User: How can a nanobody grip a site where exposed strands offer backbone hydrogen bonds and a mix of small greasy and polar side chains, next to leucines on helices? The target is fatty acid-binding protein 2 from Papilionidae.

Target sequence: MSYLGKLYSHDRDENYESYIESLGLPADKVANLKNYKPQQKLEKNGDTYTLTAVSPVGNRVASFKVGEEFDETVAEGHKAKTTYTLDGNTLTQTQKFPDGNILYTKREYFDDKLIVTLTRTNWDGTAVRYYKA

Starting nanobody: QVQLVESGGGVVQPGRSLRLSCAASGFTFRFYNMGWYRQAPGKQRELVASIQDVLDKINYADSVKGRFTISRDNSKNTMYLQMNSLKPEDTAVYYCATVIMTQFKFTKYWGQGTQVTVSS

Backbone model:
């Protein structure tokens, strides 16, 4: 698959700050997330995918097998039941929290760009993050 | 538990060399950027060198370019700093560091540091 191993750099956003504000996080986390503009790469080794995001403030690494639910800690005291599914060029992450909130992240990989769509339950907006190769 | 342990510091004369090591554990080392920092007495901690496997990028502070070499051995979960042509102004405590993020939290991890003293 042509998108594996390709580096995508953050370009621009639509409605991303509103999405972050809707999460109800402490003000310092909200500020950090609003300034988070990473480069990211998806790699595959055997059955394991690794999504690496790099920014001036740090690295985020997630490893997963498609279709296998796992426990994901997204912040201290916040854990999700997370599943990634892959259909062609589209990687979809579903994060289910104990309070019933569900976060949906759709990553659409193209040769020249990556489009990340963010939605969640109990928020009627849609956020989009655009990345370029 | 994320742990970073530096070693290889010491007292040396100007013009000599030292090799620092940073042994890492508690995370999948090969996917994370690593950095060497130093703090001289009375000064702010400053970046000396960084190595980013994801970006295939190495950066050096101007004051150490051509003298210091950062490297890593992912099979041993170890980062190195080869310090050649040492000068008295290189005297500092040297720290290795990384930043590990979850989706909504950033955590910076530091080693305890190793002292490098360059004096005649």
């Amino acid at each position: 698959m042509s998108y594996l191993g390709k580096l995508y750099s953050h370009d621009r956003d639509e409605n991303y700050e509103s999405y972050i504000e809707s999460l109800g996080l402490p003000a310092d986390k909200v500020a950090n997330l609003k300034n988070y503009k990473p480069q990211q790469k998806l790699e595959k080794n055997g059955d394991t995918y690794t999504l690496t995001a790099v920014s001036p403030v740090g690295n985020r690494v997630a490893s997963f097998k498609v279709g296998e639910e796992f426990d994901e800690t997204v912040a201290e005291g916040h854990k999700a039941k997370t599943t990634y599914t892959l259909d062609g060029n589209t990687l979809t992450q579903t994060q289910k929290f104990p309070d019933g909130n569900i976060l949906y992240t759709k990553r659409e990989y193209f040769d020249d760009k990556l489009i990340v769509t963010l939605t969640r339950t109990n928020w009627d907006g849609t956020a989009v993050r655009y990345y370029k190769a | 538990q994320v742990q970073l342990v530096e070693s290889g510091g010491g007292v040396v004369q100007p013009g000599r060399s030292l090799r620092l090591s940073c042994a890492a554990s508690g995370f999948t080392f090969r996917f994370y950027n690593m950095g060497w920092y130093r703090q001289a007495p009375g000064k702010q901690r400053e970046l000396v060198a960084s190595i980013q496997d994801v970006l295939d990028k190495i950066n050096y502070a101007d004051s150490v370019k051509g003298r210091f070499t950062i490297s890593r051995d992912n099979s041993k979960n170890t980062m190195y700093l080869q310090m050649n042509s040492l000068k008295p102004e290189d005297t500092a405590v040297y720290y290795c560091a990384t930043v590990i993020m979850t989706q909504f939290k950033f955590t910076k991890y530091w080693g305890q540091g190793t002292q490098v003293t360059v004096s005649s």

Advisor: It has to cover nonpolar surface while finding partners for the polar groups it buries. The structures and outcomes described here are a model's predictions, none of them measured. Numbering is sequential along each chain, not by an antibody scheme.

User: What does F31P/M101Y/F106Y do to the binder in the first round?

Advisor: F31 in CDR1 lies against target T50 and V61. In CDR3, M101 contacts target Y36, G58, N59 and R60, and F106 meets target N32 and V57. The variant ranks worse than the start, with no reliable placement on the target. Lost packing or crowding could be responsible, but the mutations cannot be separated.

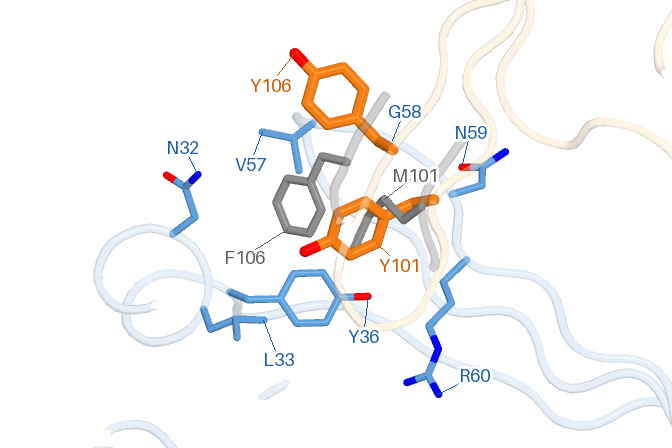
M101Y and F106Y, with old side chains gray and new ones orange, near target N32, Y36, V57 and N59 in blue. Only one of the repeated predictions is pictured each time, with dashes for its possible hydrogen bonds; the text follows the consensus of the predictions, so the two can differ.

User: What about N33D?

Advisor: Binder N33, in CDR1, touches target N59 and hydrogen bonds to it. Predicted binding is greatly reduced, and no dependable pose emerges. Aspartate cannot donate a side-chain hydrogen bond, and its charge is probably costly to bury here.

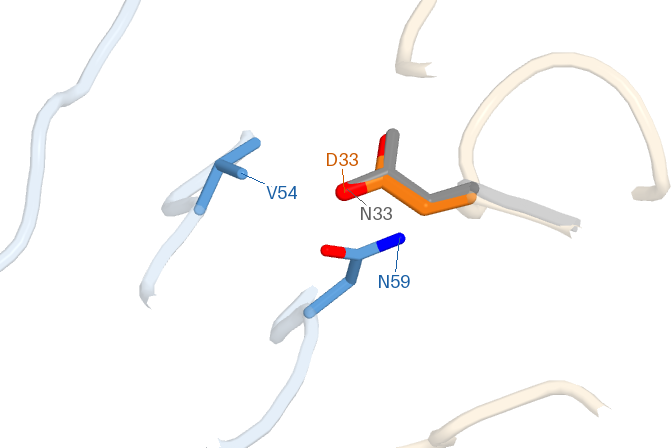
N33D beside target V54 and N59, with the variant laid onto the earlier design's pose.

User: And N33L?

Advisor: This replaces the same amide beside target N59 with a hydrocarbon. It is predicted to improve binding and becomes the best design so far. Binder L33 rests on target V54 while its backbone bonds to target N59. Binder Q52 also reaches target V54, and binder T98 and the V99 backbone gain hydrogen bonds to N59. A nonpolar side chain seems to suit this spot when other groups satisfy the target's amide.

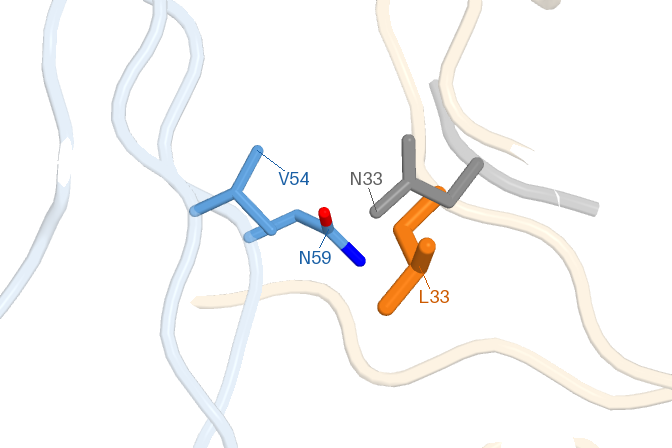
N33L with target V54 and N59.

User: With N33L carried forward, how does M101L fare?

Advisor: Binder M101 sits among target Y36, G58, N59 and R60, pairing backbones with N59. The leucine variant is a poorer predicted binder. It keeps those contacts, although binder F106 loses touch with target L33. Flexible, unbranched methionine may fit the space more closely.

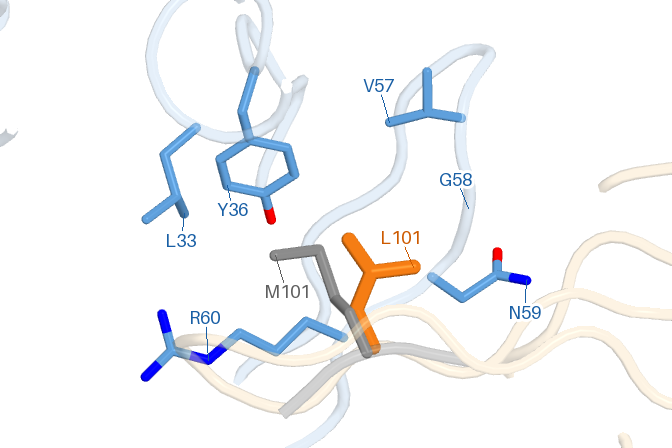
M101L among target Y36, G58, N59 and R60.

User: What happens with L55V?

Advisor: Binder L55, in CDR2, contacts target L7, Q39 and V54. Predicted binding is essentially unchanged, so the mutation is not kept. Valine reaches the same residues, suggesting that leucine's extra length is dispensable. Elsewhere, binder L33 leaves target V54 and binder T98 loses its bond to target N59, at little apparent net cost.

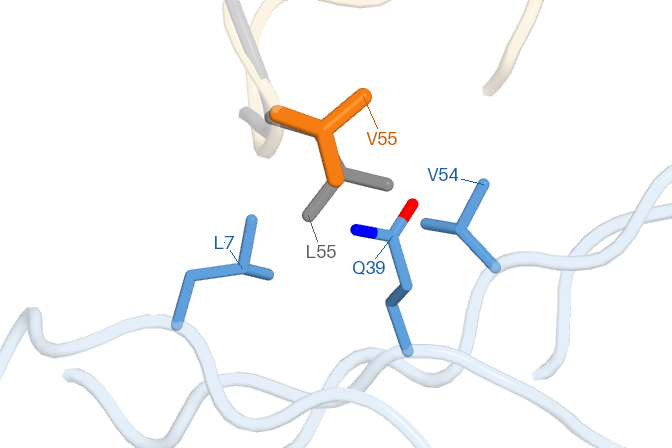
L55V against target L7, Q39 and V54.

User: How about Q52N/M101Q/F106P?

Advisor: Binder Q52 touches target V54, M101 lies between target Y36 and the N59 strand, and F106 meets target N32, L33 and V57. The combination ranks far worse than the best design so far, and its placement is uncertain. Shorter reach at 52, added polarity at 101 or a proline constraining CDR3 could each contribute.

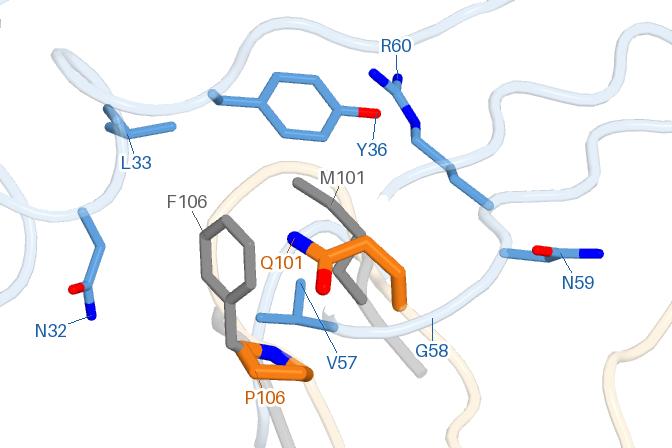
M101Q and F106P near target N32, L33, Y36, V57 and N59.

User: What does F104Q do?

Advisor: Binder F104, in CDR3, nestles among target L23, L25, V74 and L103 and pairs backbones with V74. The mutation is predicted to weaken binding sharply. There is no trustworthy pose to inspect, but a polar amide is probably a poor substitute for a ring in such a greasy cluster.

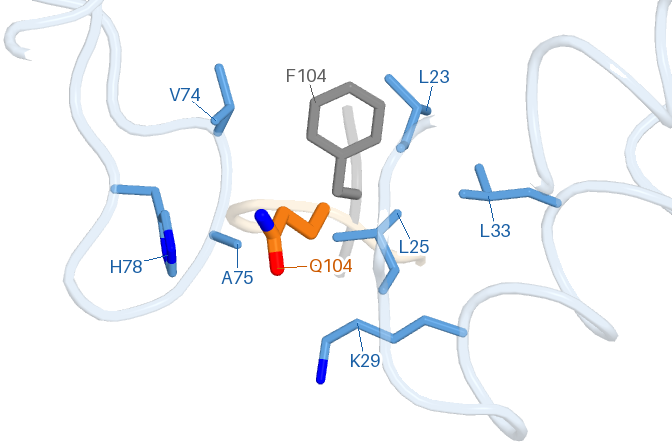
F104Q among target L23, L25, L33 and V74, with the variant laid onto the earlier design's pose.

User: And V99Y/M101D/T102L?

Advisor: Binder V99 and M101 both touch target G58 and pair backbones with target N59, while binder T102 contacts target V74 and hydrogen bonds to its backbone. Predicted binding is greatly reduced, leaving the new contacts unresolved. Added bulk, a buried charge and a lost hydroxyl are all plausible causes, and this round isolates none.

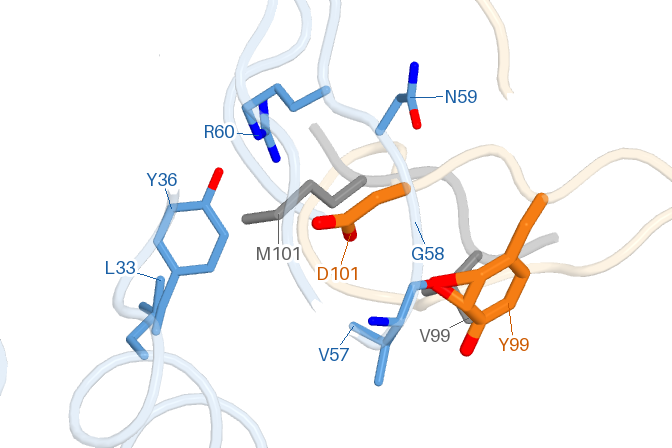
V99Y and M101D near target Y36, G58, N59 and R60.

User: What about V99N alone?

Advisor: Binder V99 leans on target G58 and bonds to target N59 through its backbone. The variant ranks about the same, and valine stays. Asparagine preserves these contacts, which suggests that the main chain does much of the work here.

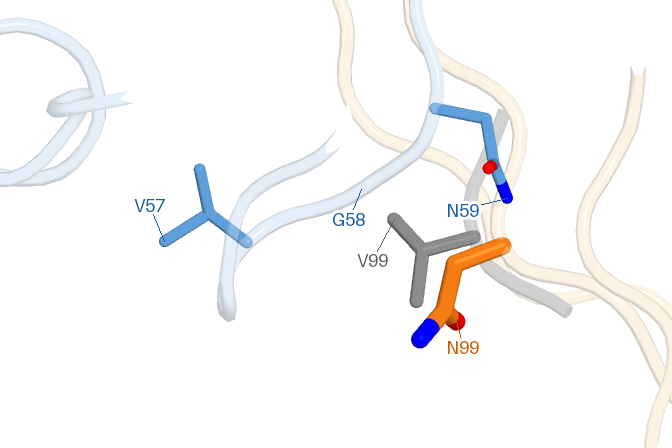
V99N beside target V57, G58 and N59.

User: How does F31Y/D53G/L55V compare?

Advisor: Binder F31 covers target T50 and V61, D53 in CDR2 has no consistent partner, and L55 meets target L7, Q39 and V54. Predicted binding is greatly improved, making this the best design so far.

Y31 keeps the ring's contacts and adds a hydrogen bond from its backbone to target N59. G53 grazes N59, and V55 retains target L7 and V54. Binder Q52 gains hydrogen bonds to target N59 and the S55 backbone. Meanwhile, binder L33 loses its contacts with target V54 and N59, and binder V54 stops packing against target K41. Removing the aspartate may let the loops settle into better hydrogen bonding. Since L55V alone is neutral, the other mutations are likelier contributors, but neither is tested alone.

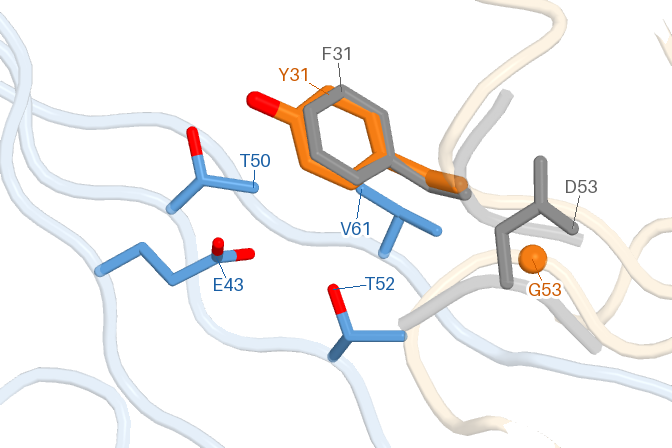
F31Y and D53G with target E43, T50, T52 and V61.

User: Building on that design, what does T102L do?

Advisor: Binder T102 lies against target V74 and hydrogen bonds to its backbone. The mutation is predicted to impair binding severely. Leucine finds no lasting contact, and binder Y32 loses touch with target N59. The small hydroxyl-bearing side chain probably pins CDR3 in a way leucine cannot.

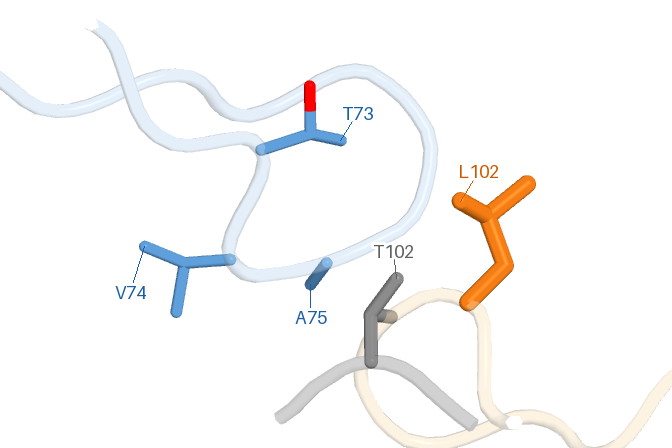
T102L near target T73, V74 and A75.

User: And F106E?

Advisor: In the best design so far, binder F106 only brushes target N32. The glutamate variant ranks better and is carried forward. E106 merely skims target V57, so the contacts do not explain the gain. A charged group may simply suit a largely exposed position better than a ring does.

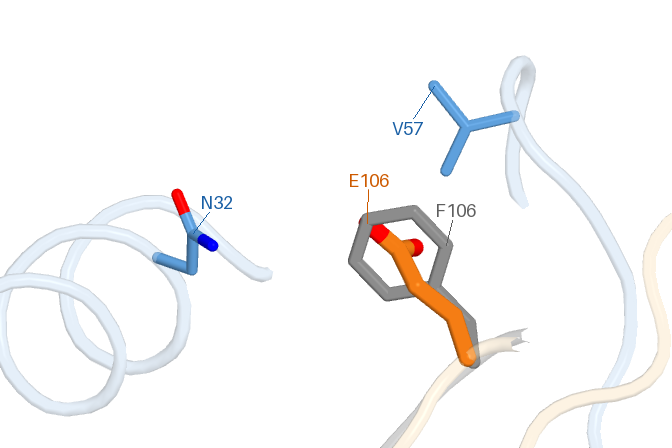
F106E with target N32 and V57.

User: What happens with V55W?

Advisor: Binder V55 rests on target L7 and V54. Tryptophan makes a far poorer predicted binder. It keeps those contacts and adds target Q39 and K41, while binder M101 picks up target V57. Touching more residues need not mean fitting better, and the bulky ring may strain the way CDR2 sits.

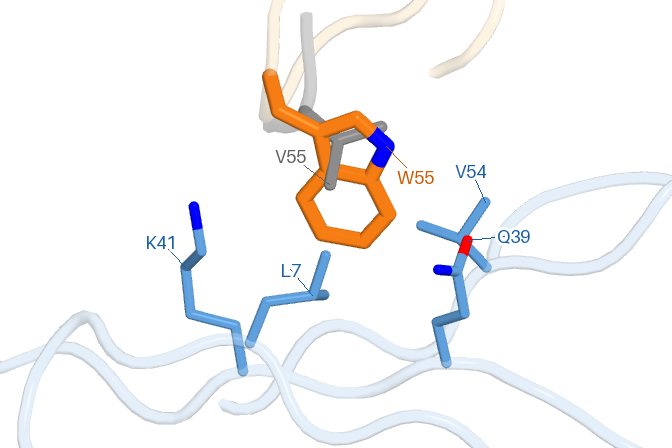
V55W against target L7, Q39, K41 and V54.

User: How does Y32M fare?

Advisor: Binder Y32, in CDR1, lies over target N59 and V61. The variant ranks far worse. Methionine keeps N59 but trades V61 for target T52. Binder V54 also loses its backbone bond to target K41, and M101 loses target Y36. The flat ring may therefore help seat all three loops.

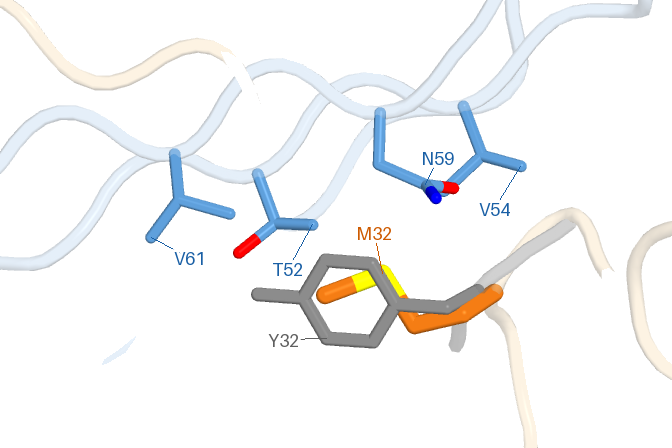
Y32M near target T52, V54, N59 and V61, with the old binder laid onto the new pose.

User: What does Y31W do?

Advisor: Binder Y31, in CDR1, covers target T50 and V61 and bonds through its backbone to target N59. The tryptophan variant ranks worse than the best design so far, despite keeping these contacts and adding target T52. The contacts do not explain the loss, though the larger ring may fit less comfortably.

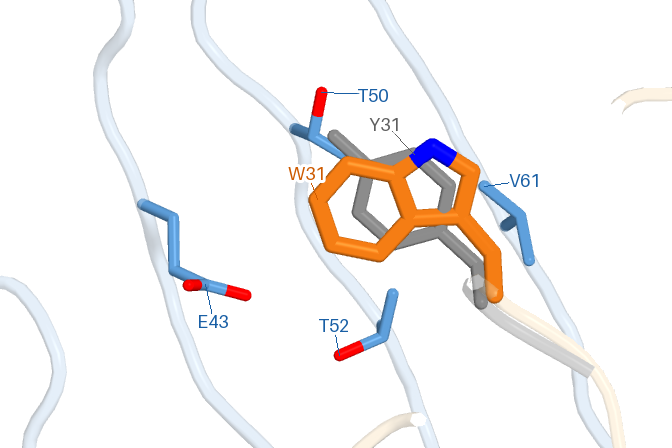
Y31W with target E43, T50, T52 and V61.

User: And V55Y?

Advisor: This again replaces the binder valine resting on target L7 and V54. Predicted binding is greatly reduced. Tyrosine makes no stable contact, and the nanobody shifts on the target. With leucine and valine comparable and both aromatics far poorer, the position appears to favor a modest aliphatic side chain.

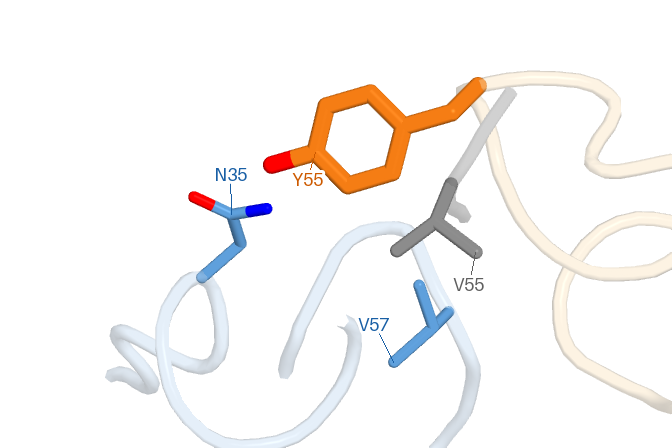
V55Y with target N35 and V57, the old binder laid onto the new pose.

User: Which design ranks best overall, and what does this target want?

Advisor: The best design carries F31Y/N33L/D53G/L55V/F106E, ranks far better than the start, and has a confidently predicted interface.

Final sequence: QVQLVESGGGVVQPGRSLRLSCAASGFTFRYYLMGWYRQAPGKQRELVASIQGVVDKINYADSVKGRFTISRDNSKNTMYLQMNSLKPEDTAVYYCATVIMTQFKETKYWGQGTQVTVSS

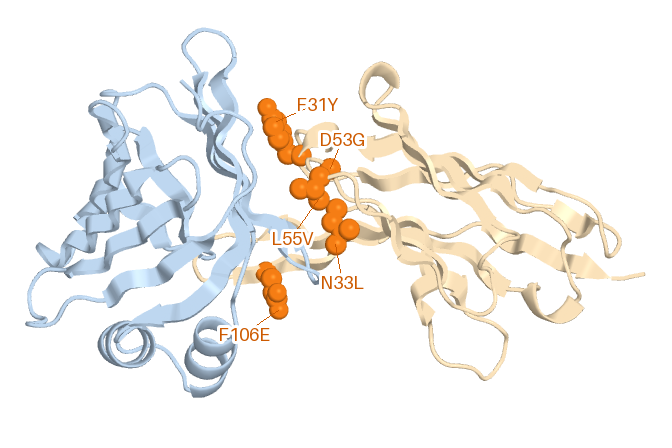
The whole final complex, with the target pale blue, the binder pale orange and side chains that differ from the start as orange spheres.

The predictions favor a binder that surrounds target N59 with hydrogen-bond partners, here Q52 and the backbones of Y31 and M101. In CDR1 they favor single aromatic rings at 31 and 32 over target V61, and leucine at 33. In CDR2 they favor valine or leucine at 55 against target L7 and V54, with binder G53 supported only in combination. In CDR3 they favor methionine at 101 beside target Y36, threonine at 102 bonding to the target V74 backbone, and phenylalanine at 104 among the target's leucines. Binder position 99 tolerates asparagine, and peripheral 106 does better with glutamate than phenylalanine.

They disfavor aspartate at binder position 33, tryptophan at 31, aromatics at 55, leucine at 101 or 102, and giving up the ring at 32 or 104.